Side-chain replacements in a nanobody against a Thermicanus WYL domain-containing protein

A phenylalanine on a β-strand distinguished the site studied on the target, a WYL domain-containing protein from Thermicanus. A tyrosine, two histidines and several charged residues shared this surface.

Target sequence: MRVLLRKALSQQRPIEVIYLDEKGLLTQRVIQVYHFDETHLFGYCFLRREPRTFRLDRILAMTETGKKRSKKIPV

Starting nanobody sequence: QVQLQESGGGLVQPGGSLRLSCAASGFTFSILIMRWYRQAPGEEREFVAFIYLKTGLINYADSVKGRFTISRDNGKNTLYLQMNSLKPEDTAVYFCVANDRDDRDSWGQGTQVTVSS

Folding the sequences together gives this model.
Amino acid sequence: MRVLLRKALSQQRPIEVIYLDEKGLLTQRVIQVYHFDETHLFGYCFLRREPRTFRLDRILAMTETGKKRSKKIPV
Amino acid sequence: QVQLQESGGGLVQPGGSLRLSCAASGFTFSILIMRWYRQAPGEEREFVAFIYLKTGLINYADSVKGRFTISRDNGKNTLYLQMNSLKPEDTAVYFCVANDRDDRDSWGQGTQVTVSS
């Protein structure tokens, strides 16, 4: 997971994740990664259309996308 | 478990300045993102600014860039919005919003800013 996150950040490519939200529902998210540490991912969430944080232990699956981020990401 | 209280709104003439404050209480160490939103009558809420607390990354809506400054006081759990060169289109209720470690939002009640000649 950390290797993929580091790669996505350096390449400025969104990732797709399966995320377990606080209510226990599975959601698919496309995220442009801004920052991550040992516990959290911070990035633009295309589903929520705003920057959000995500617990790494709630990411059930992660894949790279083939698309680069646009020049300007809406906030 | 986080409570937010905005203050500092009021009536001001075009070209004037205001400083909004947002005092956070409760489980404030769980907060990761703080934001300002605004909403004018009959309009949807509009993003104004955010700060990501782990790195200090800040961003602004284009409509306020160069005029508004977001900042915080680490010792008092207070978020600020310094608003300069105010225009009538800045008239709105301004909300402070906190996003925590579990991707939950807490909203303040809002403070009215009115810019009128």

All complexes were modeled rather than measured, and every binding outcome was a prediction drawn from them. Residues were numbered sequentially along each chain, not by an antibody scheme. Each candidate was made by replacing residues in the best binder so far, called the template.

In terms of binding the target, I33L in CDR1 presumably made the binder far superior to the starting design. The starting nanobody had no reliable placement, whereas the new Leu33 rested against target Phe42 and Arg52. Leucine branches farther from the backbone than isoleucine, which may have fitted this surface better. The candidate became the template.

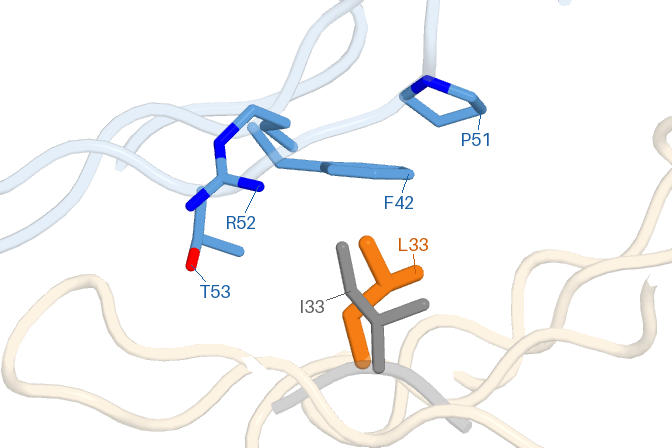
I33L, with the old side chain in gray, the new one in orange, and target Phe42, Pro51, Arg52 and Thr53 in blue. Each close-up shows one of several predicted models, with close polar atoms joined by dashes; only those that persist from model to model count as bonds in the text.

R101V in CDR3 likely disfavored complex formation strongly and was set aside. Binder Arg101 had made a backbone hydrogen bond to target His40, and with valine the nanobody could not be placed reliably. Since valine offers the same backbone groups, this contact did not explain the loss.

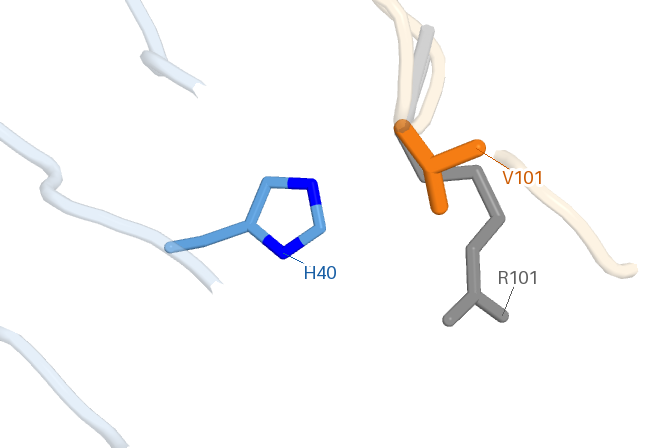
R101V beside target His40.

F29S+T55V was predicted to strengthen binding. Binder position 29 had no consistent target contact before or after, while Val55 in CDR2 lay against target His35, as threonine had. Binder Lys54 gained a hydrogen bond to target Thr39, and binder Leu57 reached target Phe42. Exchanging a hydroxyl for a methyl group may have helped seat CDR2, although neither replacement was tested alone. Both were carried forward.

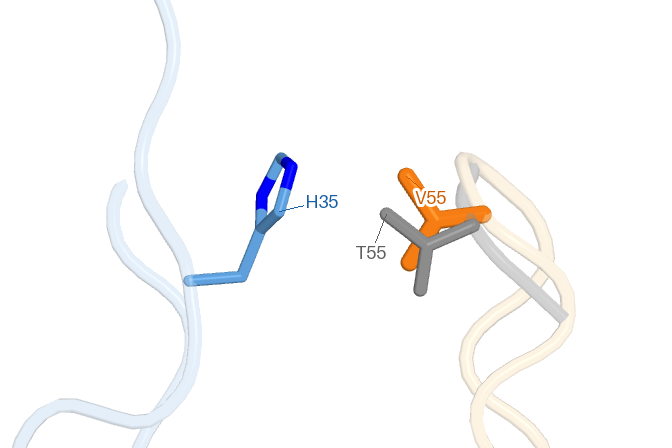
T55V beside target His35.

Y52H+N59F presumably left the binder far inferior to the template. In CDR2, Tyr52 had nestled against target His35, Phe42 and Thr53, while Asn59 only grazed target Val75. The candidate had no convincing binding mode. Shrinking the well-packed tyrosine was a plausible cause, but the two effects could not be separated.

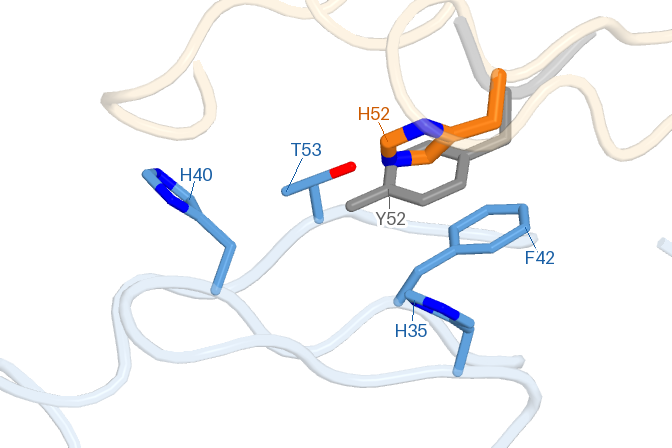
Y52H among target His35, His40, Phe42 and Thr53.

F50Y+Y52W likely hindered complex formation severely. Binder Tyr50 retained the phenylalanine's contacts with target Tyr34, Phe42 and Pro51 but lost Val75. Binder Trp52 kept target Phe42 but lost His35 and Thr53, and the salt bridge from binder Asp103 to target Arg58 disappeared. The enlarged rings together may have fitted the strand surface poorly.

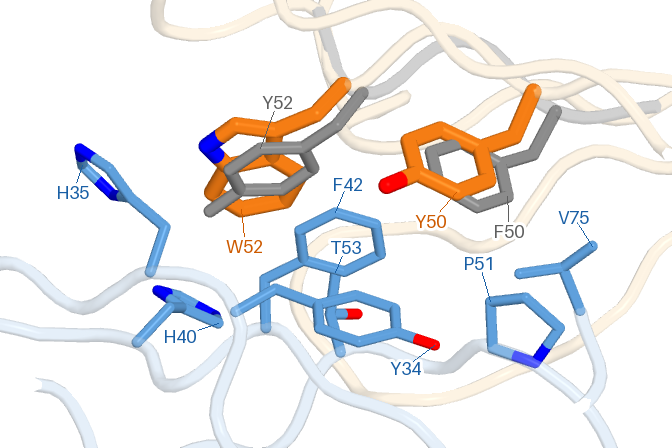
F50Y+Y52W with target Tyr34, His35, Phe42, Pro51, Thr53 and Val75.

Y52F, which removed only a hydroxyl group, greatly weakened predicted binding. The ring still met target Phe42 and Thr53 but exchanged His35 for Tyr34. Binder Leu33 and Phe50 both lost target Phe42, and binder Lys54 lost its bond to target Thr39. New contacts from binder Leu33 and Asp103 to target Pro51 and Arg52, respectively, did not compensate. The hydroxyl may have helped hold the ring near His35, keeping its neighbors in register.

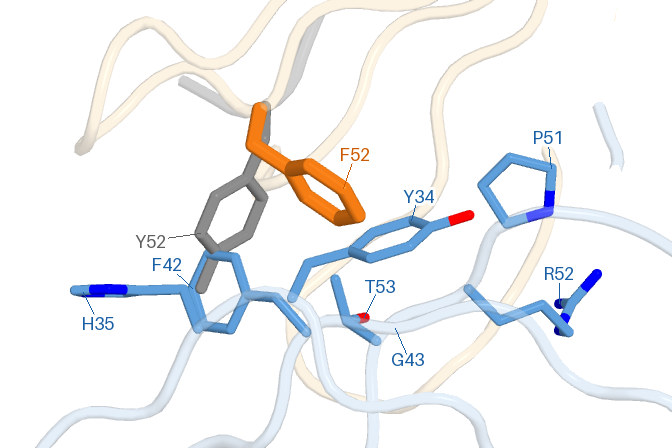
Y52F with target Tyr34, His35, Phe42 and Thr53.

As a partner for the target, the F50Y+Y52R candidate was presumably much poorer than the template. Binder Phe50 and Tyr52 had both lain against target Phe42, and no dependable complex emerged once they were replaced. A flexible, charged arginine probably substituted badly for a flat ring, though the added hydroxyl at position 50 could also have contributed.

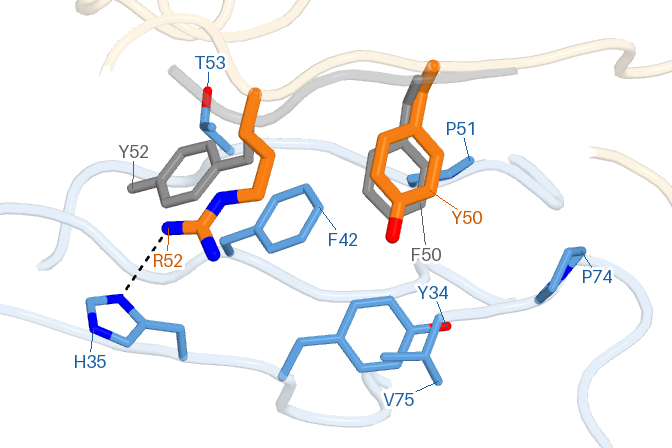
F50Y+Y52R near target Tyr34, His35, Phe42 and Pro51.

Y52E likely disfavored complex formation. Binder Glu52 stayed against target His35 and Phe42 and formed a hydrogen bond to His35, but lost Thr53. Binder Leu57 gained contact with target His35, binder Lys54 lost its bond to target Thr39, and binder Asp103 switched its salt bridge from target Arg58 to Arg52. Retaining His35 may explain why glutamate cost less than phenylalanine, but the template kept tyrosine.

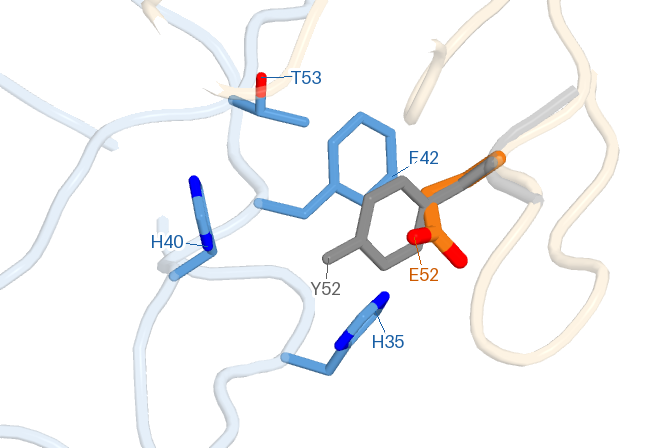
Y52E among target His35, His40, Phe42 and Thr53.

F50M+Y52S sharply weakened modeled binding. The two binder rings had covered a patch including target Tyr34, His35, Phe42 and Pro51, and without them the nanobody's position was uncertain. A flexible methionine and a small serine probably could not supply the same broad packing surface.

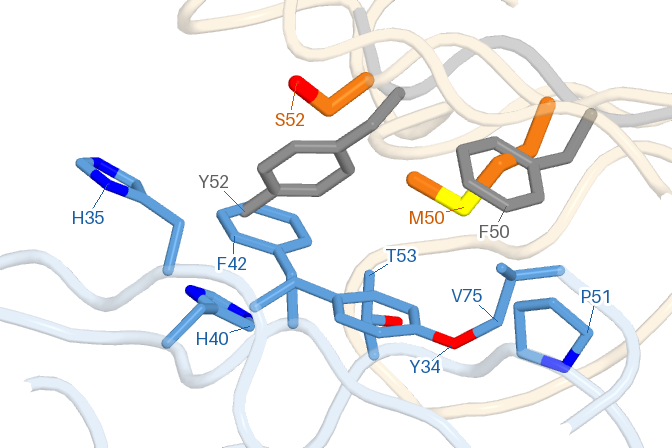
F50M+Y52S with target Tyr34, His35, Phe42 and Pro51.

Y52S+D102Y presumably made the binder far worse than the template at engaging the target. It removed both the ring that met target Phe42 and the CDR3 carboxylate that paired with target Arg55, and no credible arrangement remained. Either loss could have been responsible.

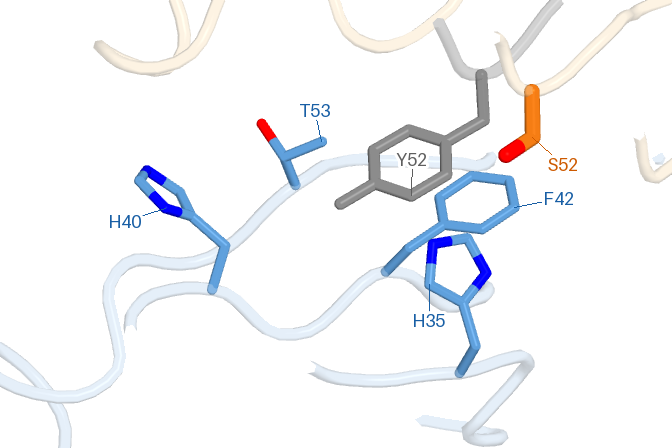
Y52S near target His35, His40, Phe42 and Thr53.

L33S+D102T likely worked strongly against complex formation. Binder Leu33 had contacted target Phe42, Arg52 and Thr53, and binder Asp102 had formed the salt bridge to target Arg55. With small, neutral, polar residues at both positions, the model gave no reliable orientation, perhaps because nonpolar packing and charge pairing were lost together.

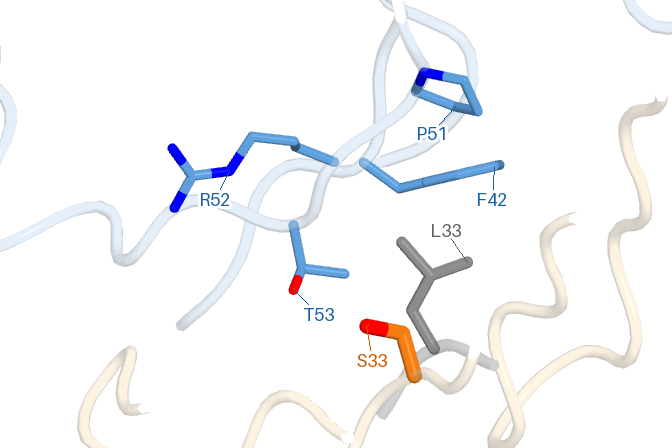
L33S with target Phe42, Pro51, Arg52 and Thr53.

L57W+N59Y in CDR2 was computed to weaken binding greatly. Binder Trp57 kept the leucine's contact with target Phe42 and added Tyr34 and Ile73. Binder Tyr59 pressed against target Ile73 and Val75, where asparagine had only brushed Val75. Meanwhile, binder Asp103 traded its bonds with target Tyr19 and Arg58 for a salt bridge with Arg52. The contacts did not clearly explain so large a decline.

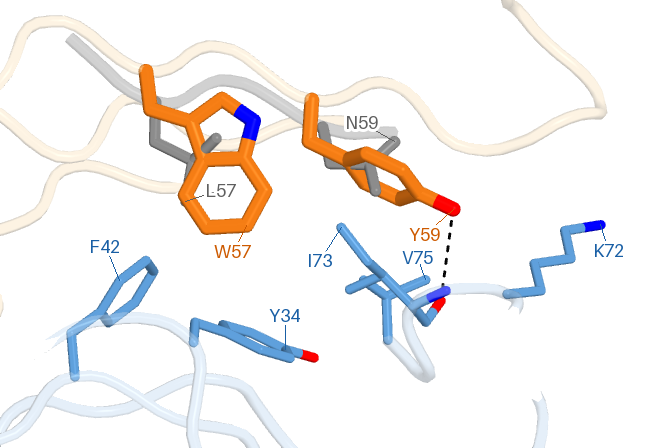
L57W+N59Y with target Tyr34, Phe42, Ile73 and Val75.

In terms of binding, N99T in CDR3 presumably left the binder on par with the template. Binder Asn99 had hydrogen-bonded to the backbone and side chain of target Thr53, whereas threonine only skimmed Arg52 and Thr53. Binder Asp103 also lost its packing against target Tyr19. These interactions apparently offered little net benefit, and the template was unchanged.

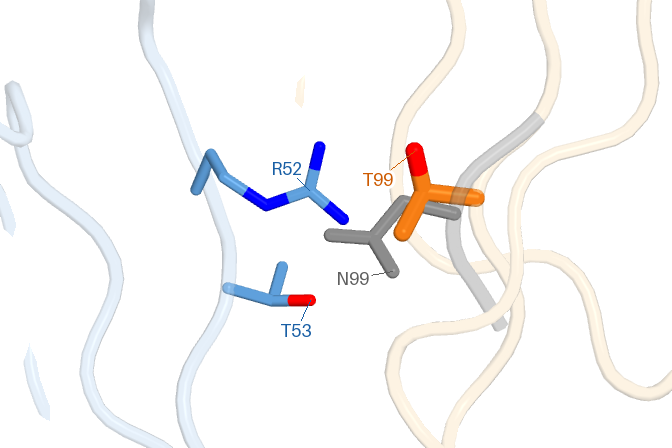
N99T beside target Arg52 and Thr53.

L33F+Y52M likely disfavored complex formation to a large degree. Binder Leu33 and Tyr52 had shared target Phe42 and Thr53, and the candidate found no well-defined placement. Both new residues were hydrophobic, which suggested that this patch required a particular shape as well as nonpolar surface.

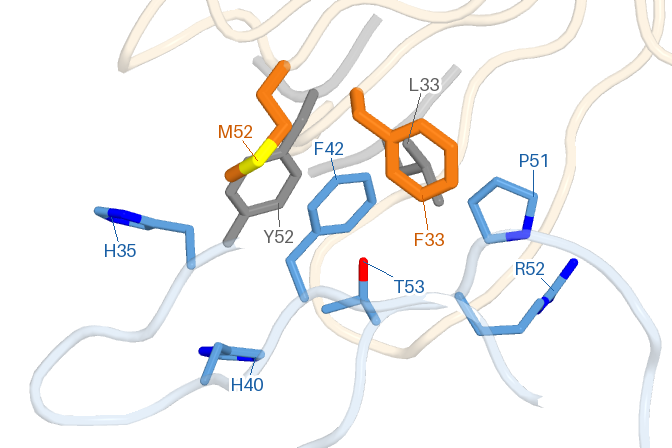
L33F+Y52M with target His35, Phe42, Arg52 and Thr53.

Y52R+D105S severely weakened predicted binding. Besides replacing the tyrosine against target Phe42, it removed binder Asp105, which had formed salt bridges with target Arg48 and Arg52 despite lying near the like-charged Glu50. No trustworthy complex resulted. Making the binder more positive may have compounded the loss of the ring at this arginine-rich site.

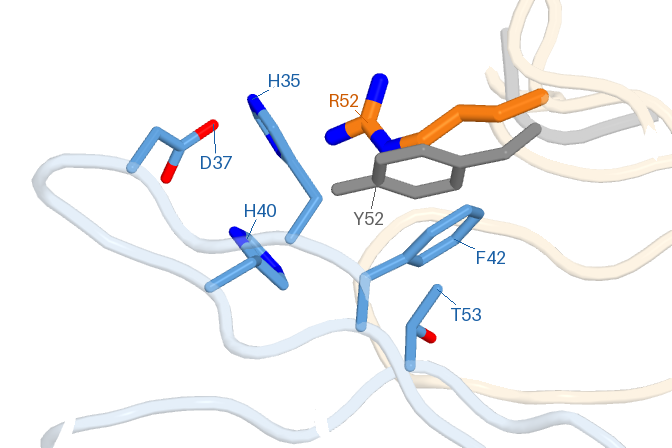
Y52R with target His35, Asp37, His40, Phe42 and Thr53.

N99T+R101V presumably made the binder superior to the template. Binder Thr99 again gave up the hydrogen bonds to target Thr53, while binder Val101 kept the backbone bond to target His40 and also packed against that residue. Binder Asp103 lost its hydrogen bond to target Tyr19 but gained a salt bridge with Arg52 and a bond to the Thr53 backbone. Binder Leu33 shifted from target Arg52 to Pro51, and binder Tyr52 released target Thr53. Since N99T alone had been neutral and R101V very harmful, threonine may have let CDR3 accommodate valine. However, R101V had been tested before F29S+T55V entered the template, so that background could also have mattered. Both replacements were kept.

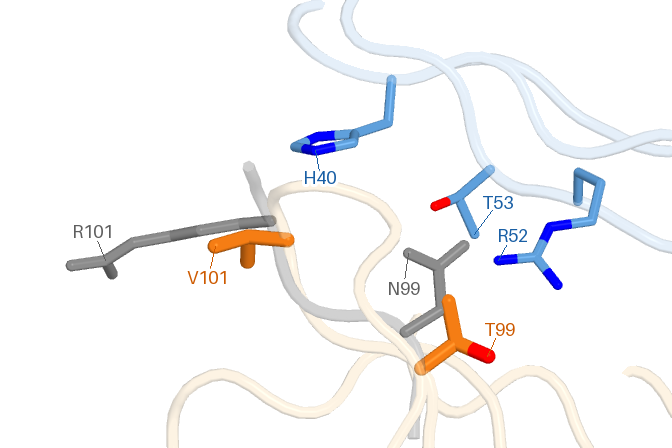
N99T+R101V with target His40, Arg52 and Thr53.

This candidate, carrying F29S+I33L+T55V+N99T+R101V, was the best overall. Its interface was modeled with confidence, and it was predicted to bind far better than the starting nanobody.

Final sequence: QVQLQESGGGLVQPGGSLRLSCAASGFTSSILLMRWYRQAPGEEREFVAFIYLKVGLINYADSVKGRFTISRDNGKNTLYLQMNSLKPEDTAVYFCVATDVDDRDSWGQGTQVTVSS

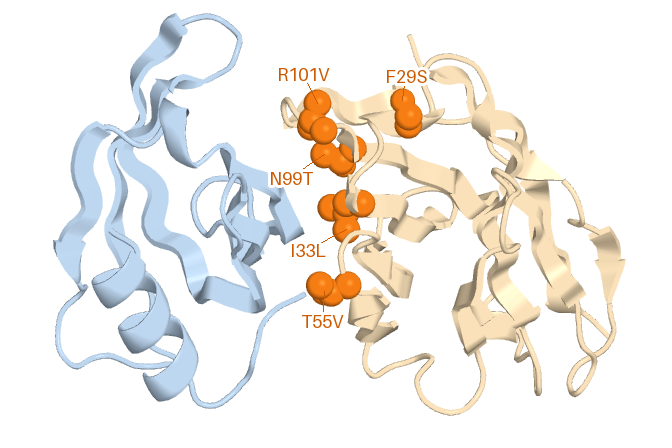
The final complex, with the target in pale blue, the binder in pale orange and side chains that differ from the start as orange spheres.

The predictions favored a closely fitted cluster of binder Leu33, Phe50, Tyr52 and Leu57 around target Phe42. The most direct evidence supported leucine over isoleucine at position 33, and tyrosine, with both its ring and its hydroxyl, at position 52. Valines at binder positions 55 and 101 suited target His35 and His40, although each gain came with a second replacement, and Val101 was favored only alongside Thr99.

Around this cluster, the favored design matched the target's charges. Binder Asp102 paired with target Arg55, binder Asp103 and Asp105 with target Arg52, and binder Asp62 with target Lys72. Binder Arg35, Lys54 and Arg104 met target Glu50, Asp37 and Glu22, respectively. The predictions argued against replacing binder Tyr52 and, on the evidence of paired replacements only, against enlarging or shrinking the other cluster residues or removing the CDR3 aspartates at positions 102 and 105.